Researcher: The target is NifW, a nitrogenase-stabilizing protein from Gammaproteobacteria: MEQALDYFEIGYESKFINEHRSQIVKRFNGNLILAKPDDWFAARRTLKNAYCKVQRSQFTKETRQACRGCTTCQRC

The starting nanobody, numbered sequentially along its chain, is: QVQLQESGGGLVQAGGSLRLSCAASGRTFSTYSMGWFRQAPGKEREFVAAINWSDGSTYDADSVKGRFAISRDNAKNTVYLQMNSLKPEDTAVYYCAANEFTPRMLRYGLADYWGQGTQVTVSS

In silico complex, binder last:
């Protein structure tokens, strides 16, 4: 995983990768099966989109929990 | 760690056949794809073929399509490369490789694990 992110110049945090490796790999492979990228730019876009989607799902979950006692944030 | 050990290399005459084996050990349940690369002297490493470990789907390089066949034996954690109609230009060191991604991704050389390589020499 890390070698692929480095090769495609996708920024990542090692802690996040280690905590969510299974979910990230599953989404990477799902997106690769659908998009079938044939060049570096298409493969990069496919993997970056999958990684960002996993990040957003965890951010939304954490924001929802953090806003439980918050009256001013719509979704944080 | 996953460890990969190739075997089955050697000297063969042109038009002959050879079967390479790659035994995987260690944490193989995290491996999604396994495959083969080759490197001839003075050339860059070239993708040969890859197989999805779970469903057996394959992805072959055009240069070997119709002559080489990749297969697996899940019970032995082993991948095979059947090489038929061998030509002198197939002479190379053949490397086994594995990663967490689909077989198409292995062709970029983005393997998490590599074997030590086995020499295949095709004489005219």
């Amino acid at each position: 995983m890390e070698q692929a992110l480095d090769y495609f110049e996708i920024g990542y945090e090692s802690k996040f990768i280690n905590e969510h490796r299974s979910q990230i790999v599953k989404r990477f492979n799902g997106n690769l099966i659908l998009a079938k990228p044939d060049d570096w730019f298409a493969a990069r876009r496919t993997l970056k989109n999958a990684y960002c989607k996993v990040q957003r799902s965890q951010f939304t979950k954490e924001t929802r929990q953090a806003c439980r006692g918050c009256t001013t944030c719509q979704r944080c | 760690q996953v460890q990969l050990q190739e075997s089955g290399g050697g000297l063969v005459q042109a038009g002959g056949s050879l079967r390479l084996s790659c035994a995987a050990s260690g944490r193989t349940f995290s491996t999604y794809s396994m495959g083969w690369f080759r490197q001839a002297p003075g050339k860059e490493r070239e993708f040969v073929a890859a197989i999805n470990w779970s469903d057996g789907s394959t992805y072959d390089a055009d240069s070997v399509k119709g002559r080489f066949a990749i297969s697996r034996d899940n019970a032995k954690n082993t991948v095979y490369l059947q090489m038929n109609s061998l030509k002198p230009e197939d002479t190379a060191v053949y490397y086994c490789a594995a990663n967490e991604f689909t077989p198409r991704m292995l062709r970029y050389g983005l393997a998490d694990y590599w074997g030590q390589g086995t020499q295949v020499t095709v004489s005219s």

Where does it sit?

Modeller: Mainly its CDR3 loop covers a helical, hydrophobic patch of target residues Ala4, Tyr7, Phe8, Val25, Phe28 and Leu32, bordered by Met1, Asn29 and Asp38. Every structure and binding outcome here is computed, with nothing measured. Each design mutates the reference, our best binder so far.

Researcher: Before I put Phe101His, Thr102Pro and Met105Leu on the order sheet, do they hurt binding?

Modeller: Yes, predicted binding suffers, and no reliable pose emerges. In the reference, Phe101 lies against target Met1, Ala4 and Phe28, Met105 meets Phe8 and Leu32, and the backbone of Thr102 hydrogen-bonds to Asn29. Histidine is more polar and proline lacks a backbone NH, so either could be responsible.

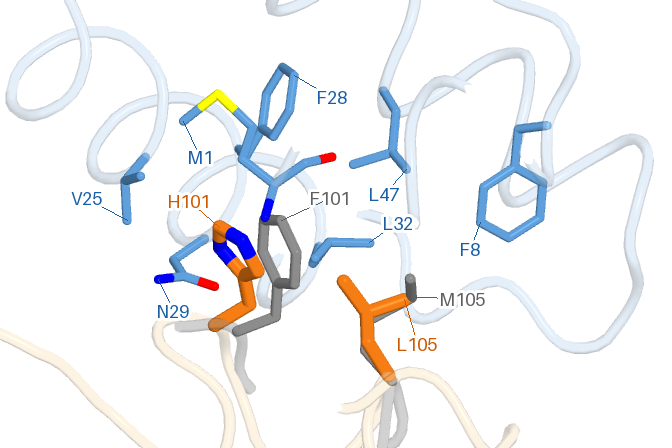
Phe101His and Met105Leu overlaid on the reference pose near target Phe8, Phe28 and Leu32, with old side chains gray, new ones orange and target residues blue. Here and below, any dashes link polar atoms that lie close in one sampled model; some don't hold up in repeat predictions, and the text doesn't count them.

Researcher: Could Phe101Leu, Pro103Tyr and Tyr108Phe weaken the interaction?

Modeller: Unlikely; they should strengthen it, and this becomes the reference. Leu101 keeps only target Phe28, and Tyr103, like the proline, makes no lasting contact. Phe108 trades Tyr7 for Asp39 and Ala43 while keeping Phe8, though binder Arg107 loses its hydrogen bond to Asp38. Shedding the hydroxyl may help the ring settle, but the credit cannot be divided.

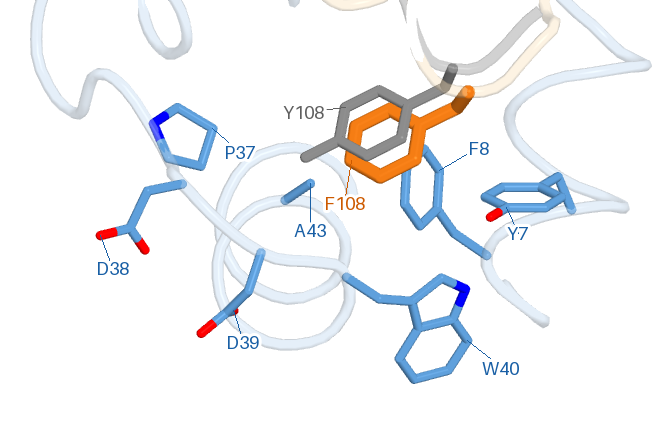
Tyr108Phe beside target Tyr7, Phe8, Asp39 and Ala43.

Researcher: Do Glu100Asn, Tyr103Asp and Phe108Glu sacrifice binding strength?

Modeller: Yes, heavily in the prediction, which finds no convincing pose. Glu100 had a backbone hydrogen bond to target Asn29. Replacing Phe108 with an acid beside hydrophobic Phe8 and acidic Asp39 looks costly, though all three mutations are suspects.

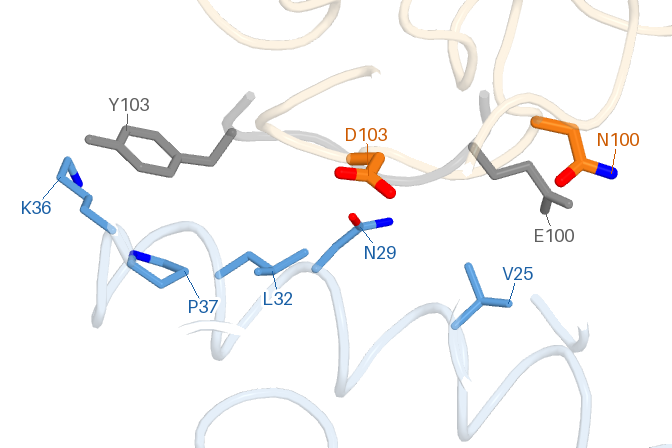
Glu100Asn and Tyr103Asp overlaid on the reference pose near target Val25, Asn29 and Lys36.

Researcher: Before I order Arg107Lys, does it hurt binding?

Modeller: Yes, predicted binding suffers. Arginine only grazes target Asp38, and lysine holds no contact despite its matching charge. Shorter reach may matter, but so faint a contact explains little.

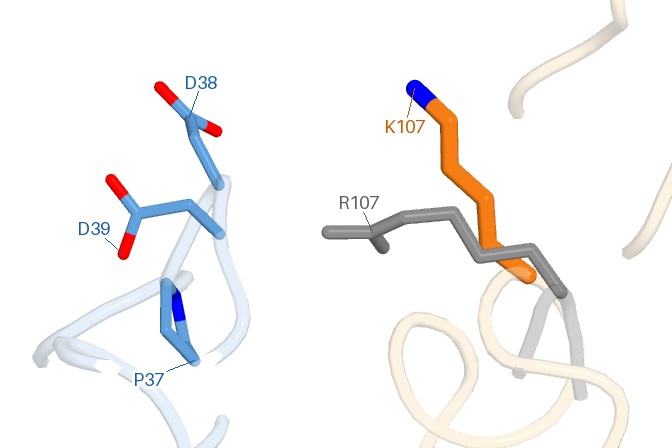
Arg107Lys near target Pro37, Asp38 and Asp39.

Researcher: Could Thr102Pro, Tyr103Phe and Arg107Gly weaken the interaction?

Modeller: Yes, probably by a lot, and the pose becomes uncertain. Thr102 had touched target Ile33 and hydrogen-bonded through its backbone to Asn29, while the other two hardly engaged. Both designs with Pro102 lack a dependable pose, suggesting a backbone problem, though neither isolates it.

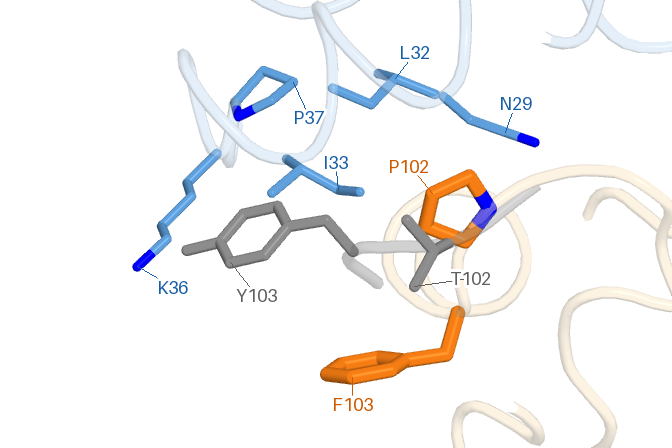
Thr102Pro and Tyr103Phe near target Asn29, Leu32 and Ile33.

Researcher: Do Arg107Ser, Phe108Leu and Gly109Thr sacrifice strength?

Modeller: Yes, predicted strength drops. None of the new residues holds onto the target. Phe108's packing against Phe8, Asp39 and Ala43 disappears, and binder Leu110 also leaves Phe8. Leucine may be too small to replace the ring.

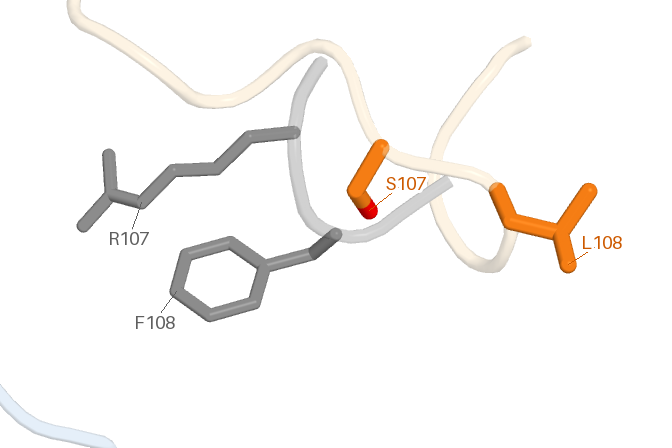
Phe108Leu and Arg107Ser, with the reference overlaid on the new pose.

Researcher: Before I order Trp53Met, Arg104Leu and Leu106Arg, do they hurt binding?

Modeller: No, they are predicted to help, and all three enter the reference. Arg104 had no stable contact left, whereas Leu104 nestles against target Phe8 and Phe28. Position 53, in CDR2, and position 106 stay clear. The pose shifts: binder Leu101 gains Val25 and Tyr103 hydrogen-bonds to Pro37's backbone, while the backbone bonds to Asn29 go. Burying leucine against aromatic rings is a plausible cause, though not isolated.

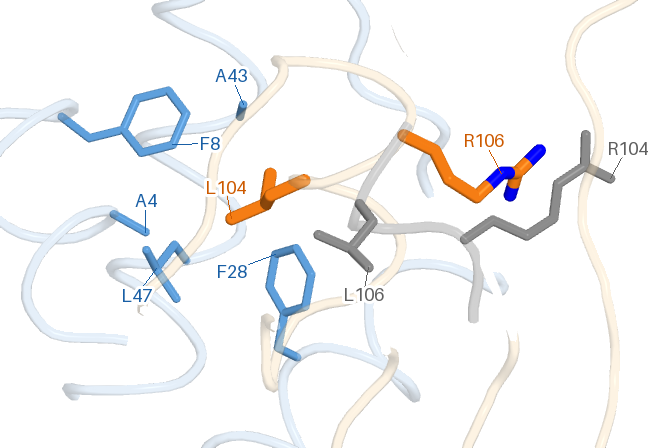
Arg104Leu and Leu106Arg with target Phe8 and Phe28, the reference overlaid on the new pose.

Researcher: Could Thr102Leu weaken the interaction?

Modeller: Unlikely; it should strengthen it, so it joins the reference. Threonine had lost contact, and leucine merely brushes target Asn29. However, binder Glu100 now hydrogen-bonds to Met1's backbone and regains Asn29, while Leu104 leaves Phe28 and Leu110 leaves Ala4. The benefit may come indirectly, from reseating the loop.

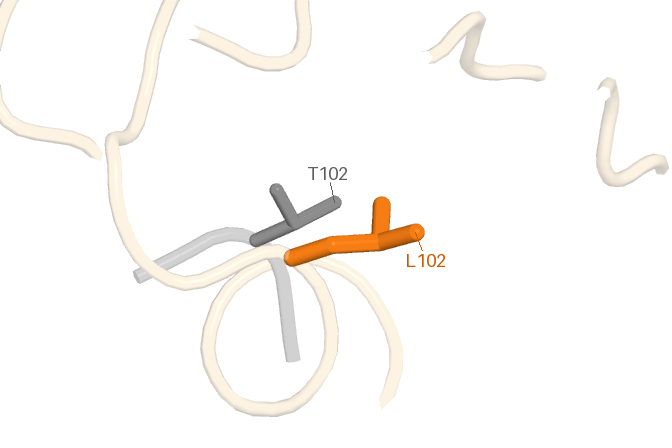
Thr102Leu on the binder.

Researcher: Does Tyr103Asp sacrifice strength?

Modeller: Yes, the predicted loss is large. Tyr103 now rests against target Leu32, Lys36 and Pro37, hydrogen-bonding to the backbone of the latter two. Aspartate keeps only Leu32, apparently lacking the reach and surface for the rest. Binder Arg107 picks up Lys36 without making up the difference.

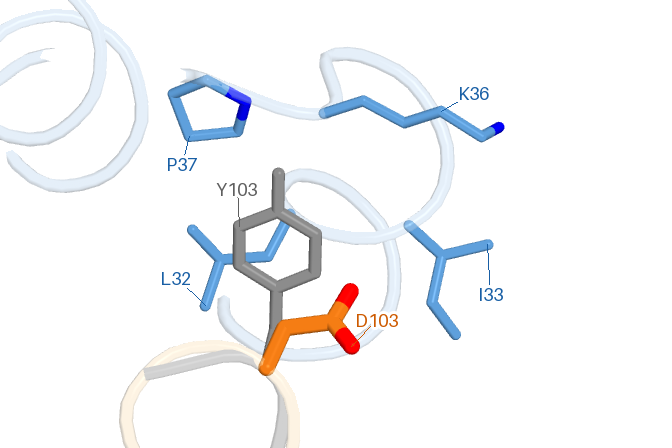
Tyr103Asp beside target Leu32, Lys36 and Pro37.

Researcher: Before I order Met105Leu, does it hurt binding?

Modeller: No, it is predicted to be essentially neutral, and the reference keeps methionine. Neither side chain engages the target in this pose, which probably explains the tolerance.

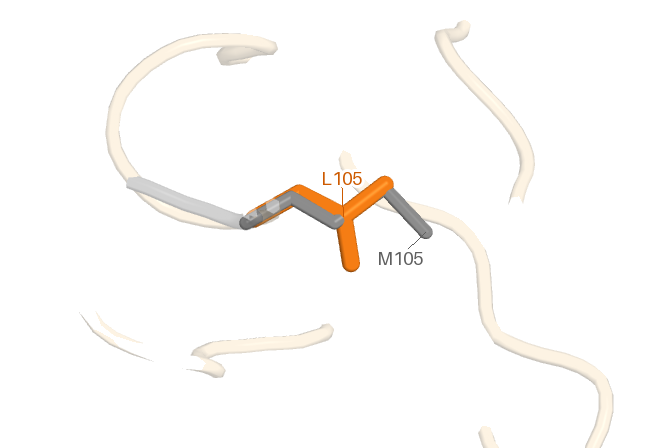
Met105Leu on the binder.

Researcher: Could Leu104Ile, Leu110Gly and Asp112Glu weaken the interaction?

Modeller: Yes, they likely do. Ile104 preserves the packing with target Phe8 and Leu32, and Glu112 keeps the hydrogen bond to Met1 while adding Gln3. Glycine, having no side chain, abandons Leu110's contacts with Tyr7 and Phe8, which seems the likeliest cost.

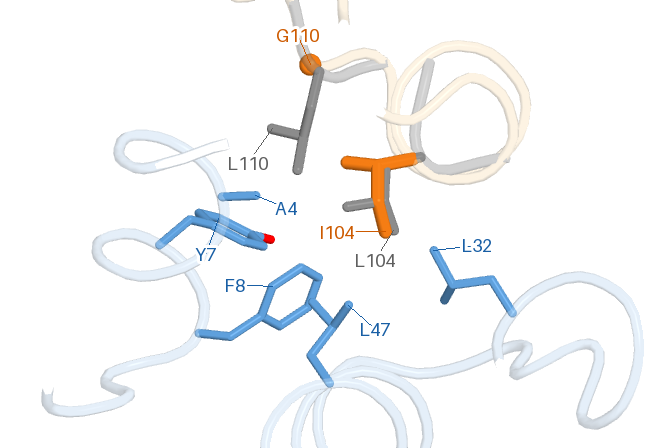
Leu104Ile and Leu110Gly near target Tyr7, Phe8 and Leu32.

Researcher: Do Leu104Val, Arg107Ile and Asp112Ser sacrifice strength?

Modeller: No, predicted strength is preserved, and the reference stands. Val104 keeps target Phe8 but loses Leu32, Ile107 gives up Asp38 and skims Pro37, and Ser112 still hydrogen-bonds to Met1. Binder Leu110 also slips off Phe8. The contacts don't explain why these losses are tolerated, but the charges at 107 and 112 seem dispensable together here.

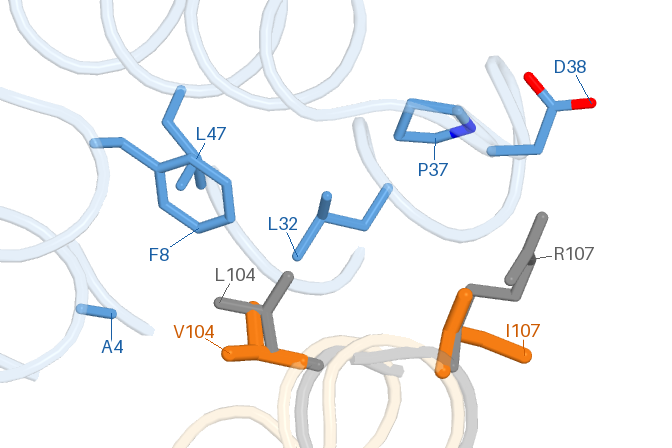
Leu104Val and Arg107Ile near target Phe8, Leu32, Pro37 and Asp38.

Researcher: Before I order Leu101Phe, Leu104Val and Phe108Met, do they hurt binding?

Modeller: Yes, predicted binding suffers badly, with no trustworthy pose. Valine was just tolerated in other company, so suspicion falls more on crowding target Val25 and Phe28 at position 101, or removing the ring at 108 from Phe8 and Ala43.

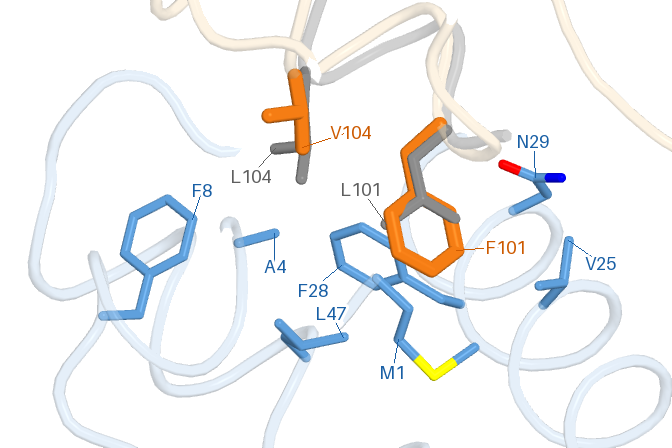
Leu101Phe and Leu104Val near target Phe8, Val25 and Phe28.

Researcher: Could Leu102Lys, Leu104Phe and Leu110Ile weaken the interaction?

Modeller: Yes, probably severely, even though contacts spread. Lys102 makes a backbone hydrogen bond to target Asn29, Phe104 adds Ala4, Ala43 and Leu47, and Ile110 adds Gln3 and Ala4. These gains don't account for the result; the bulkier ring might strain the fit.

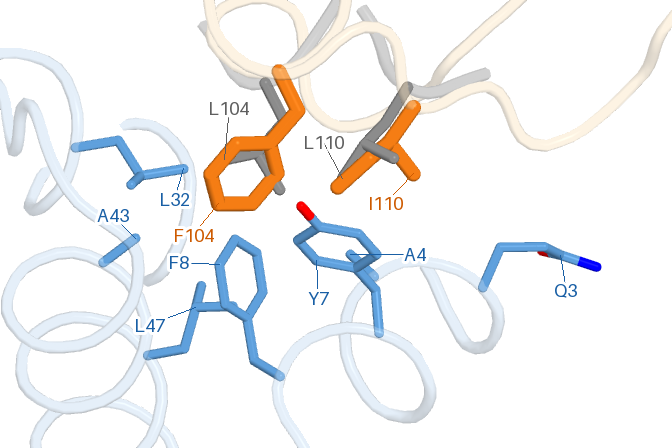
Leu104Phe and Leu110Ile among target Ala4, Tyr7, Phe8 and Leu47.

Researcher: Do Asn52Ser, Asp55Gly and Tyr103Glu sacrifice strength?

Modeller: Yes, the prediction is weaker. The CDR2 positions, 52 and 55, stay off the target before and after. Glu103 touches Leu32 and Ile33 but loses tyrosine's packing and hydrogen bonds at Lys36 and Pro37, and binder Phe108 leaves Phe8. Again an acid appears a poor substitute.

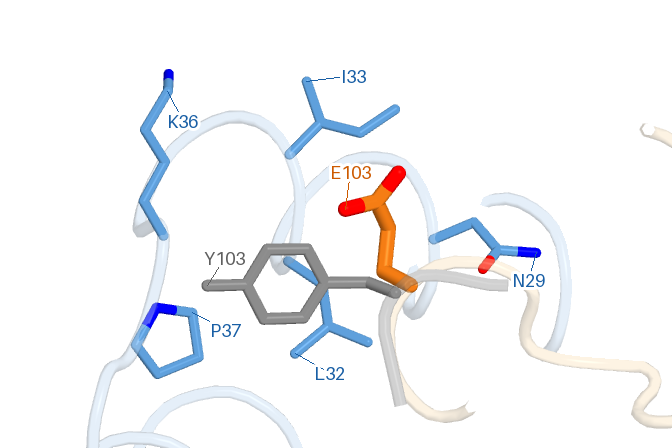
Tyr103Glu beside target Leu32, Ile33, Lys36 and Pro37.

Researcher: Before I order Tyr103Trp, Phe108Ile and Leu110Trp, do they hurt binding?

Modeller: Yes, predicted binding falls sharply. Trp103 retains the packing but not the hydrogen bonds to target Lys36 and Pro37. Ile108 makes no lasting contact, and Trp110 trades Phe8 for Gln3 and Ala4. Uncovering Phe8 may contribute, but the effects are entangled.

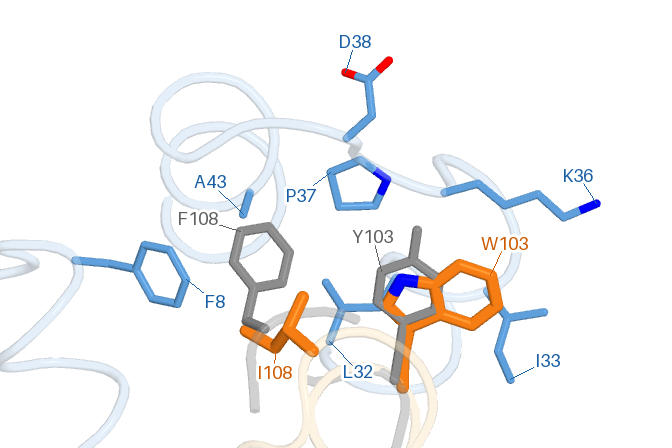
Tyr103Trp and Phe108Ile near target Phe8, Lys36, Pro37 and Ala43.

Researcher: Could Tyr103Pro weaken the interaction?

Modeller: Yes, it likely does. Restoring the original proline keeps target Leu32 but gives up Lys36 and Pro37, even though binder Arg107 now hydrogen-bonds to Pro37's backbone. Since proline is uncharged, this points to the value of tyrosine's own contacts.

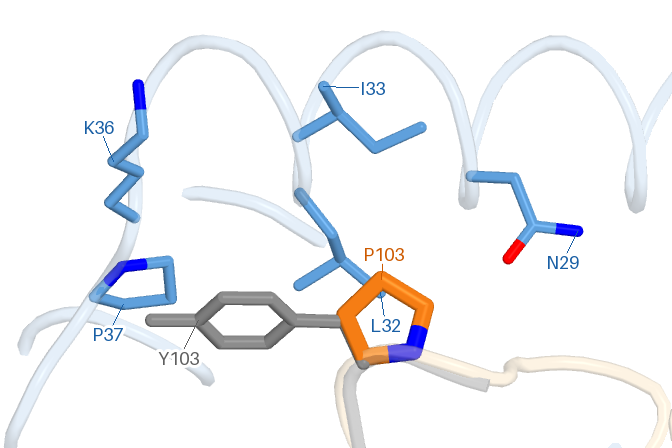
Tyr103Pro beside target Leu32, Lys36 and Pro37.

Researcher: Which design is best overall?

Modeller: The reference carrying Trp53Met, Phe101Leu, Thr102Leu, Pro103Tyr, Arg104Leu, Leu106Arg and Tyr108Phe. It is predicted to bind far better than the start, with a confidently modelled interface: QVQLQESGGGLVQAGGSLRLSCAASGRTFSTYSMGWFRQAPGKEREFVAAINMSDGSTYDADSVKGRFAISRDNAKNTVYLQMNSLKPEDTAVYYCAANELLYLMRRFGLADYWGQGTQVTVSS

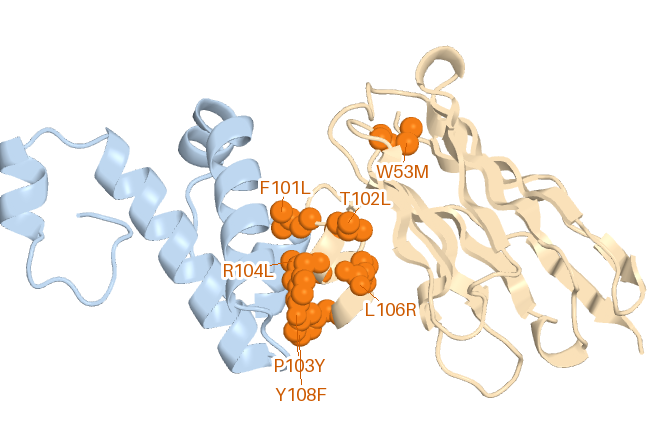
The final complex, with the target pale blue, the binder pale orange and side chains differing from the start as orange spheres.

Researcher: What does this target want from a binder?

Modeller: The predictions favor a hydrophobic CDR3 with polar anchors at its edges. They favor Leu101 against target Val25 and Phe28, a modest aliphatic residue at 104 against Phe8, Phe108 across Phe8, Asp39 and Ala43, and Leu110 against Tyr7 and Phe8. Those preferences come from combined mutations. Single mutations support Leu102 and especially Tyr103, which both packs against and hydrogen-bonds to the target's Lys36 and Pro37.

At the rim, binder Glu100 bonds to target Met1 and Asn29 and forms a salt bridge with Arg21, despite acidic Glu2 nearby. Asp112 also bonds to Met1, as serine can, and position 105 accepts methionine or leucine.

The predictions disfavor acids or proline at 103 and lysine at 107. With less certainty, they warn against proline at 102, losing the ring at 108, glycine at 110 and larger rings at 104 or 110, even where these touch more of the target.